Engineer: The target is a bacterial nucleoside deaminase: MKRSTEFNNFFMEEALKQAQLALDENEIPVGAIIVNRITNKVIAKAHNIVEKTKNPILHAEIVAINQSCQILSSKNLSDCDMYVTLEPCVIVKAVKLCYSKECTNGVIQFL

The starting minibinder is: LPAYLYLYDKNGNFLGKVNARGLFGLKIKEQSSSTRRAYRRILIRYAIQQLQRRGIDISSDPDEYSYEIRFEN

Backbone model:
Amino acid sequence: MKRSTEFNNFFMEEALKQAQLALDENEIPVGAIIVNRITNKVIAKAHNIVEKTKNPILHAEIVAINQSCQILSSKNLSDCDMYVTLEPCVIVKAVKLCYSKECTNGVIQFL
Amino acid sequence: LPAYLYLYDKNGNFLGKVNARGLFGLKIKEQSSSTRRAYRRILIRYAIQQLQRRGIDISSDPDEYSYEIRFEN
């Protein structure tokens, strides 16, 4: 089932708000949102916290995945989509080892 | 490819060049107008912060600027 353009725009704007928060905290402005594909409810919102934590892997995508797994009490994100303000296929190579996914213009569909 | 953001004032005067590596992964032309507008403001704000850290005395108001992106080695 395809998500409507209005939902896609809303979720990308929420990810951009997270990128704005990263700027406010002197981080590189990357934001990410994870949503349930069926219900369209936001599960997690995150932004880059590398400098704040002194941890080079805590990019927005990783933080969002961690939070979602904790909230869902599951490693399985197959009914979720992630919206990210950076092209995720270039950056999230380690996530490839853990999840089947499709990536289109900042949207990652976990399978 | 390395990407750079070139920042200009309202009169078209060049203010500075900022490394924007990793910030241009989205196909921005395929995003909604509101998303493109929000993205533009984030990029300009980032450029302002980087230039101010270098001691360049410019306004923090992103609406006073325009930018251009160049991919160069």
């Amino acid at each position: 089932m395809k998500r409507s353009t209005e939902f896609n725009n809303f979720f990308m704007e929420e990810a951009l708000k997270q990128a704005q928060l990263a700027l406010d905290e002197n981080e590189i402005p990357v934001g990410a949102i994870i949503v349930n594909r069926i219900t369209n409810k936001v599960i997690a919102k995150a932004h880059n916290i590398v400098e704040k934590t002194k941890n080079p892997i805590l990019h927005a995508e990783i933080v969002a995945i961690n939070q979602s797994c904790q909230i869902l009490s599951s490693k399985n994100l197959s009914d979720c989509d992630m919206y990210v303000t950076l092209e995720p296929c270039v950056i999230v190579k380690a996530v490839k080892l853990c999840y089947s996914k499709e990536c289109t213009n900042g949207v990652i569909q976990f399978l | 490819l390395p990407a750079y953001l070139y920042l200009y004032d309202k009169n078209g005067n060049f203010l500075g060049k900022v490394n924007a590596r990793g910030l241009f992964g989205l196909k921005i032309k395929e995003q909604s107008s509101s998303t493109r507008r929000a993205y533009r403001r984030i990029l300009i704000r980032y450029a302002i912060q980087q230039l101010q850290r270098r001691g360049i005395d410019i306004s923090s108001d992103p609406d006073e600027y325009s930018y251009e992106i160049r991919f160069e080695n």

Analyst: Every structure and binding outcome here is computed rather than measured.

Engineer: The first mutation is Y46F, in the binder's first helix. The tyrosine rests against target L23 and P29. What happens?

Analyst: The variant ranks level with the parent, which stays. F46 keeps those contacts and adds target I28. The hydroxyl seems dispensable on this nonpolar patch.

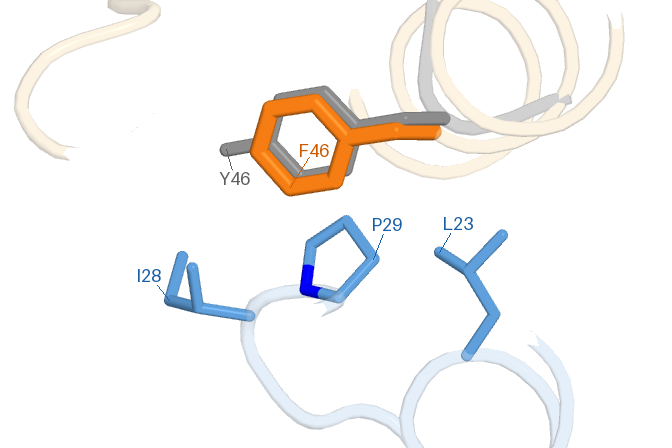
Y46F beside target L23, I28 and P29, with the old side chain gray, the new one orange and target residues blue, as in all close-ups. Each close-up shows one of several predicted models, with close polar atoms joined by dashes; the text counts only contacts that most of the models share.

Engineer: What about S32A, T35Q and Y39M together? Loop residue S32 grazes target N9 and E13, while helix residues T35 and Y39 lie against target L16.

Analyst: By the model, this variant is less likely to bind, and it is dropped. It has no reliable predicted placement. Changing two neighbors of L16 may disturb the packing, but no single mutation can be blamed.

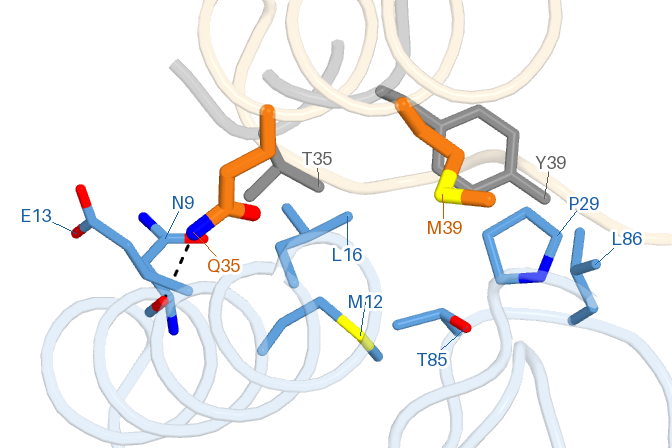
T35Q and Y39M, with target residues including M12, E13 and L16.

Engineer: Next come L23F, L26A and R45Y. Binder L23 touches target I28 and P29, and L26 touches target M12 and T85. R45 meets target L23, hydrogen-bonds to Q20 and forms a salt bridge with D24.

Analyst: It ranks lower, so the parent stays. The model cannot place it with confidence. Alanine removes nonpolar bulk and tyrosine cannot form the salt bridge; either could matter, as could the larger phenylalanine.

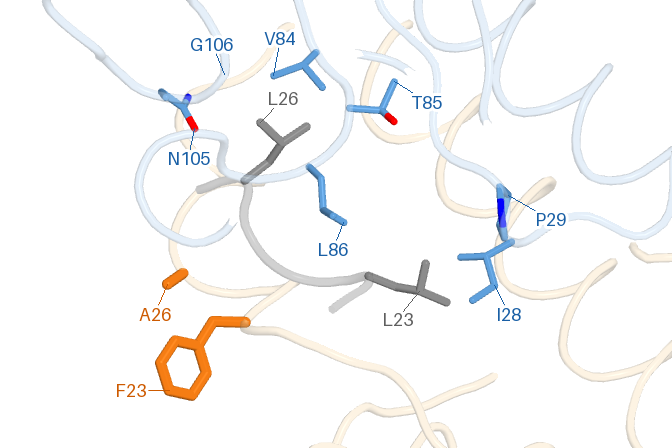
L26A and L23F laid onto the parent's pose, near target I28, P29 and T85.

Engineer: And L23V alone, at that binder loop leucine against target I28 and P29?

Analyst: The ranking holds steady, and leucine is retained. Valine keeps P29 but loses I28, suggesting that a shorter nonpolar side chain suffices.

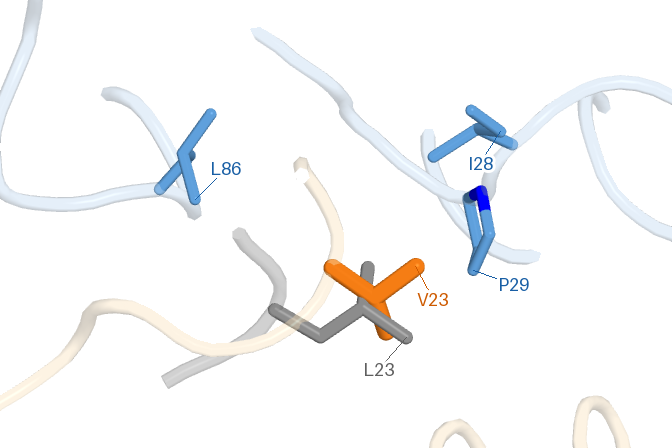
L23V with target I28, P29 and L86.

Engineer: How does Y39L fare? The tyrosine leans on target L16.

Analyst: It is about as likely to bind as the parent, by the model, and is not kept. Leucine still meets L16, so a ring appears unnecessary. Elsewhere, binder Q31 gains a hydrogen bond to target N105, while K27 stops packing against that residue.

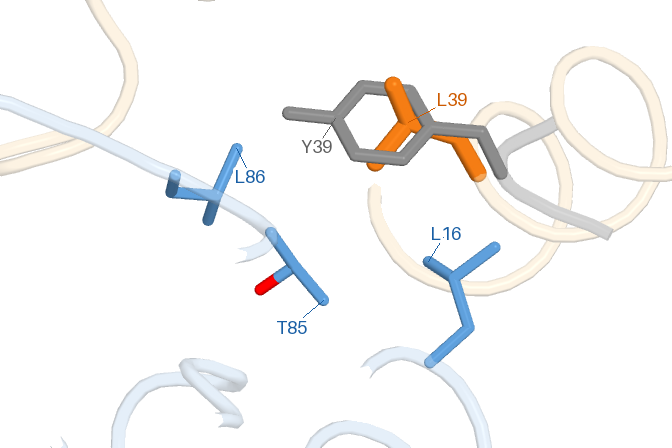
Y39L with target L16, T85 and L86.

Engineer: S34A changes a helix serine that hydrogen-bonds to target E13. What follows?

Analyst: No real change in rank, and the parent stays. Alanine cannot make the bond and only brushes E13. Water may satisfy the glutamate about as well as serine does.

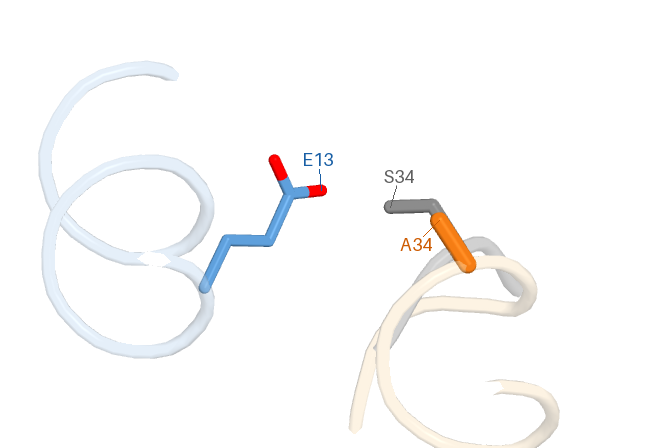
S34A with target E13.

Engineer: Now L26M, Y39W and R53E. L26 contacts target M12 and T85, Y39 contacts target L16, and R53 hydrogen-bonds to target N26.

Analyst: The variant ties with the parent and is set aside. M26 touches target M12 and L16, W39 covers L16 and T85, and E53 has no lasting contact. Binder Q31 again bonds to target N105. The nonpolar contacts may simply be redistributed, though gains and losses could also cancel.

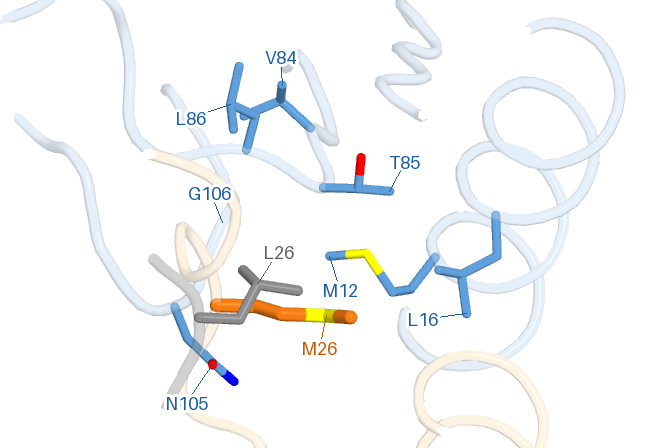
L26M with target residues including M12, L16 and T85.

Engineer: What of G25Y and K27Y in the binder's loop? G25 skims target E87, and K27 lies against target N105, bonding to it through the backbone.

Analyst: They leave the rank much the same and are not adopted. Y25 finds no steady partner, and Y27 touches N105 without the bond. Binder E30 now contacts and hydrogen-bonds to N105, perhaps compensating, while R21 reaches target I28.

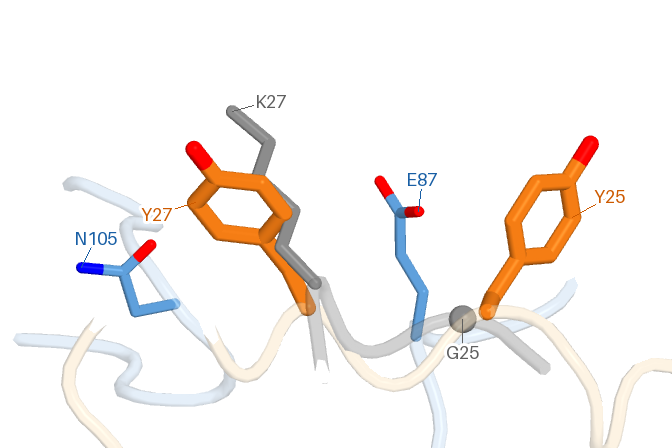
K27Y and G25Y with target E87 and N105.

Engineer: Suppose K27N is paired with Y46F, changing the lysine at target N105 and the tyrosine at target L23 and P29.

Analyst: The model finds it neither more nor less likely to bind, so the parent stands. N27 keeps the backbone bond but loses the packing, and F46 again adds I28. A backbone bond needs no particular side chain, which may explain the tolerance.

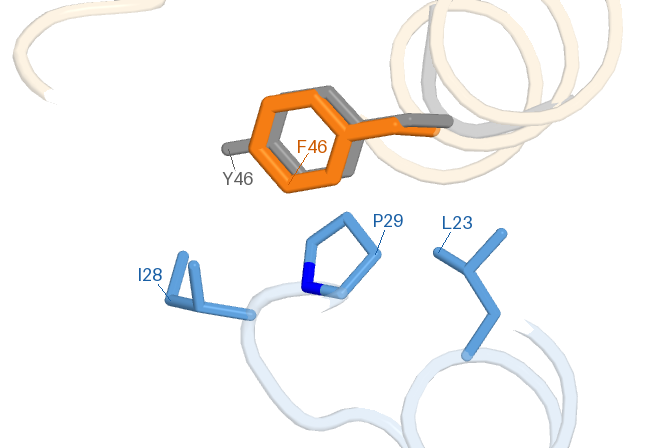
Y46F with target L23, I28 and P29.

Engineer: Q31H alters a loop glutamine that only lightly touches target M12 and N105. How does it rank?

Analyst: Alongside the parent, which remains. Histidine settles against M12 and hydrogen-bonds to both the backbone and side chain of N105. The contacts don't explain why the rank stays flat.

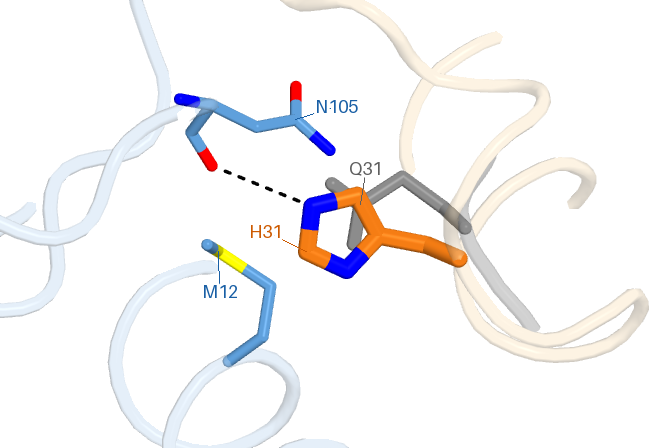
Q31H with target M12 and N105.

Engineer: And G22D? This loop glycine just brushes target L86.

Analyst: The rank is essentially unchanged, and glycine stays. D22 touches target I28, and binder Q31 bonds to the backbone of target N105. A charged group probably gains little from meeting an isoleucine.

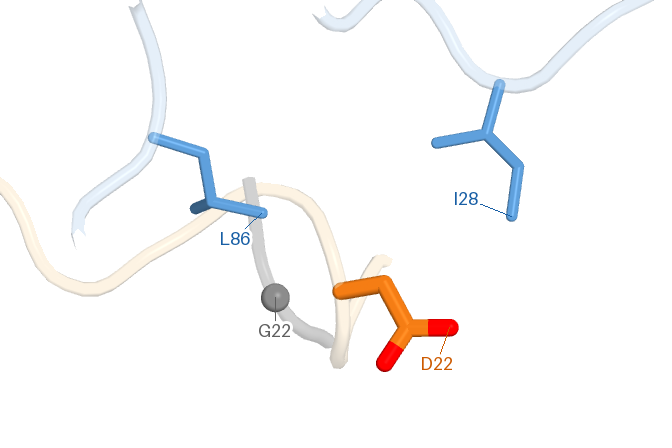
G22D with target I28 and L86.

Engineer: Then there is Q31Y with S34N. Q31 grazes target M12 and N105, and S34 has its hydrogen bond to target E13.

Analyst: This variant is far more likely to bind, by the model, and becomes the parent. Y31 lies across target N8, N9 and M12 and bonds to the backbone of N105, while N34 hardly meets E13. Binder R21 gains contact with I28, E30 bonds to N105, and the S32 backbone bonds to N9, though T35 leaves L16.

The tyrosine plausibly ties the target's helix to its N105 loop, spanning more surface than histidine does. But neither mutation is tested alone, so the credit belongs to the pair.

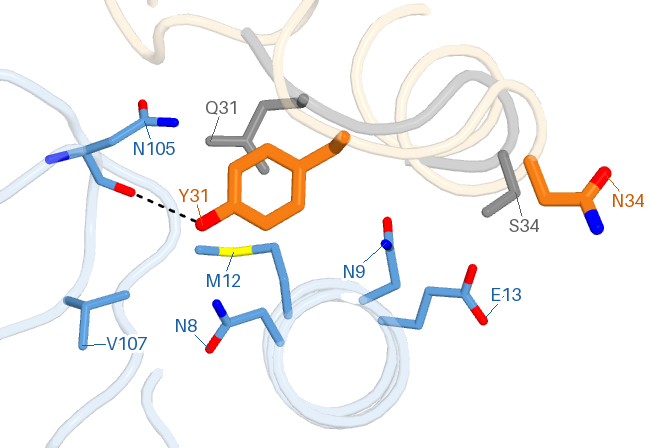
Q31Y and S34N with target N8, N9, M12, E13, N105 and V107.

Engineer: On this new parent, what does T35V do? The threonine now hydrogen-bonds to target N9 and E13 and sits against M12 and E13.

Analyst: It ranks higher and is carried forward. Valine gives up the bonds but nestles among N9, M12, E13 and L16. Binder A38 also reaches L16, while Y31 loses N8 and S32 loses a bond to N9. Replacing the hydroxyl with a methyl preserves the shape and probably suits the greasy M12 and L16 surface better.

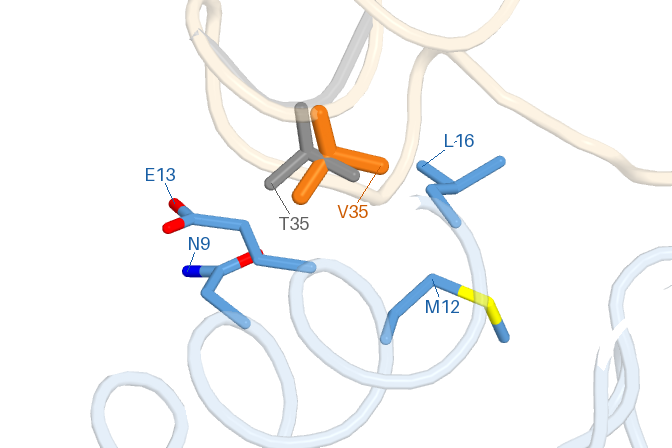
T35V with target N9, M12, E13 and L16.

Engineer: How about L26T, at the loop leucine against target M12 and T85?

Analyst: That makes the design less likely to bind, by the model, so leucine stays. Threonine loses both contacts and merely skims target E87. Binder E30 and Y31 gain packing on N105, but R21 loses I28 and A38 loses L16. This site seems to need a longer nonpolar side chain, consistent with the earlier methionine and alanine variants, though those carry other mutations.

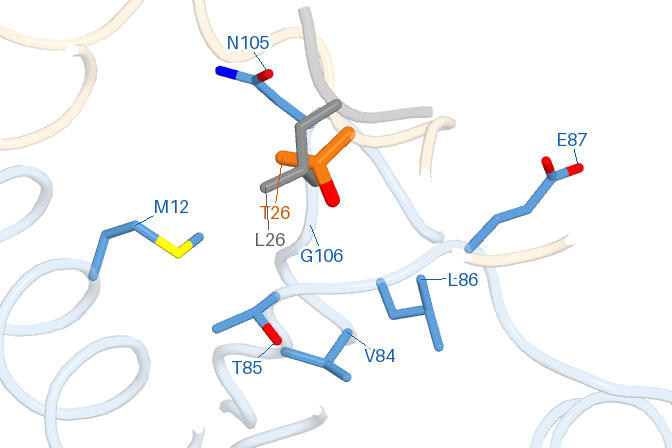
L26T with target residues including M12, T85 and E87.

Engineer: Consider F24E, A38M and Y46F. Loop residue F24 lightly touches target E87, helix residue A38 meets target L16, and Y46 meets target L23 and P29.

Analyst: The variant ranks about even with the parent and is not kept. E24 still only grazes E87, M38 spans E13 and L16, and F46 adds I28. Binder Y31 regains N8 and N34 bonds to E13, but binder R21 and L23 both lose I28. A glutamate near E87 might offset useful packing through charge repulsion.

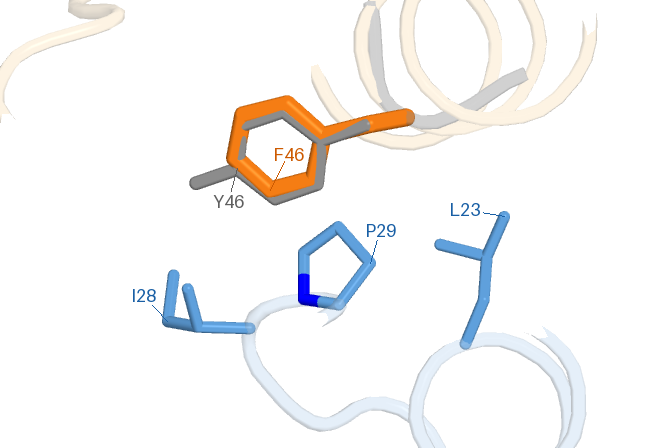
Y46F with target L23, I28 and P29.

Engineer: What if A38M and Y46F come with Q49P instead? The first two start from the same contacts, and helix residue Q49 touches target L23 and hydrogen-bonds to its backbone.

Analyst: This combination ranks higher and becomes the parent. M38 covers target E13 and L16, F46 holds L23 and P29, and P49 makes no stable contact. Binder L26 gains N105 and N34 bonds to E13, while V35 loses E13.

Methionine's reach may help, but the previous variant has it too, so the difference lies in keeping F24, adding P49, or both. Proline usually disrupts helices, and the contacts reveal no benefit from it.

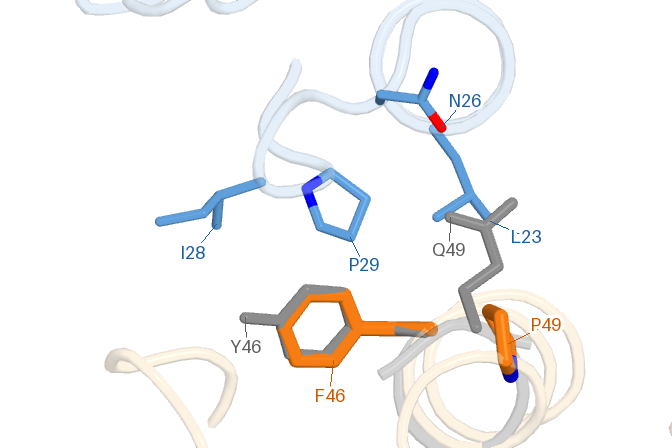
Y46F and Q49P with target L23, N26, I28 and P29.

Engineer: And E30S, N34H and I42W? E30 hydrogen-bonds to target N105, N34 does so to target E13, and helix residue I42 sits among target L16, Q20 and P29.

Analyst: By the model, the variant is far less likely to bind, and it is discarded. No dependable pose emerges. Tryptophan may be too bulky for the isoleucine's site, but the two polar changes could contribute.

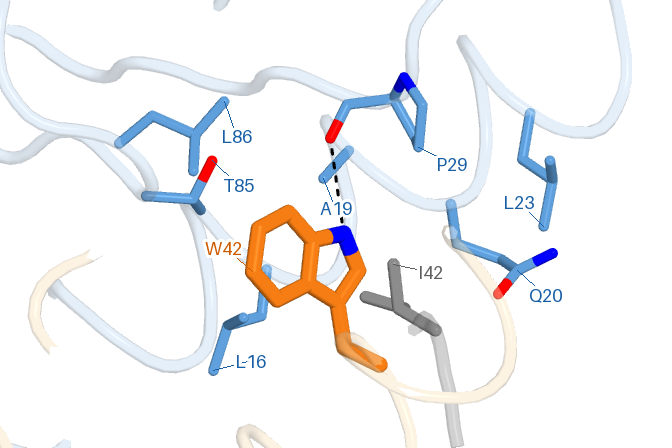
I42W with target residues including L16, A19, Q20 and P29.

Engineer: Which design comes out best overall?

Analyst: The one carrying Q31Y, S34N, T35V, A38M, Y46F and Q49P. It ranks far above the start and has a confidently predicted interface: LPAYLYLYDKNGNFLGKVNARGLFGLKIKEYSSNVRRMYRRILIRFAIPQLQRRGIDISSDPDEYSYEIRFEN

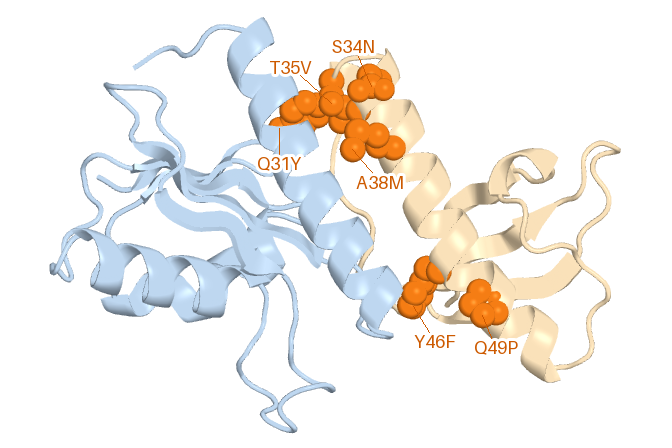
The final complex, with the target pale blue, the binder pale orange and side chains that differ from the start as orange spheres.

Engineer: So what does this target want from a binder?

Analyst: The predictions favor nonpolar cover along the target helix bearing N9, M12 and L16. Binder Y31 supplies a broad ring, V35 a compact branched side chain, and M38, Y39 and I42 surround L16, with leucine also tolerated at 39. Binder L23 and F46 cover target P29, while L26 offers a long nonpolar side chain to target T85, L86 and N105.

Polar contacts complete the modelled interface: binder K27, E30 and Y31 bond to target N105, S32 to N9, N34 to E13 and the F24 backbone to E87, and R45 pairs with D24. Extra hydrogen bonds alone do not reliably raise the rank.

The predictions argue against a short polar residue at binder position 26 and prefer valine to threonine at 35. Great bulk at 42, glutamine at 35 and losing the arginine at 45 also warrant caution, though each is seen only alongside other mutations.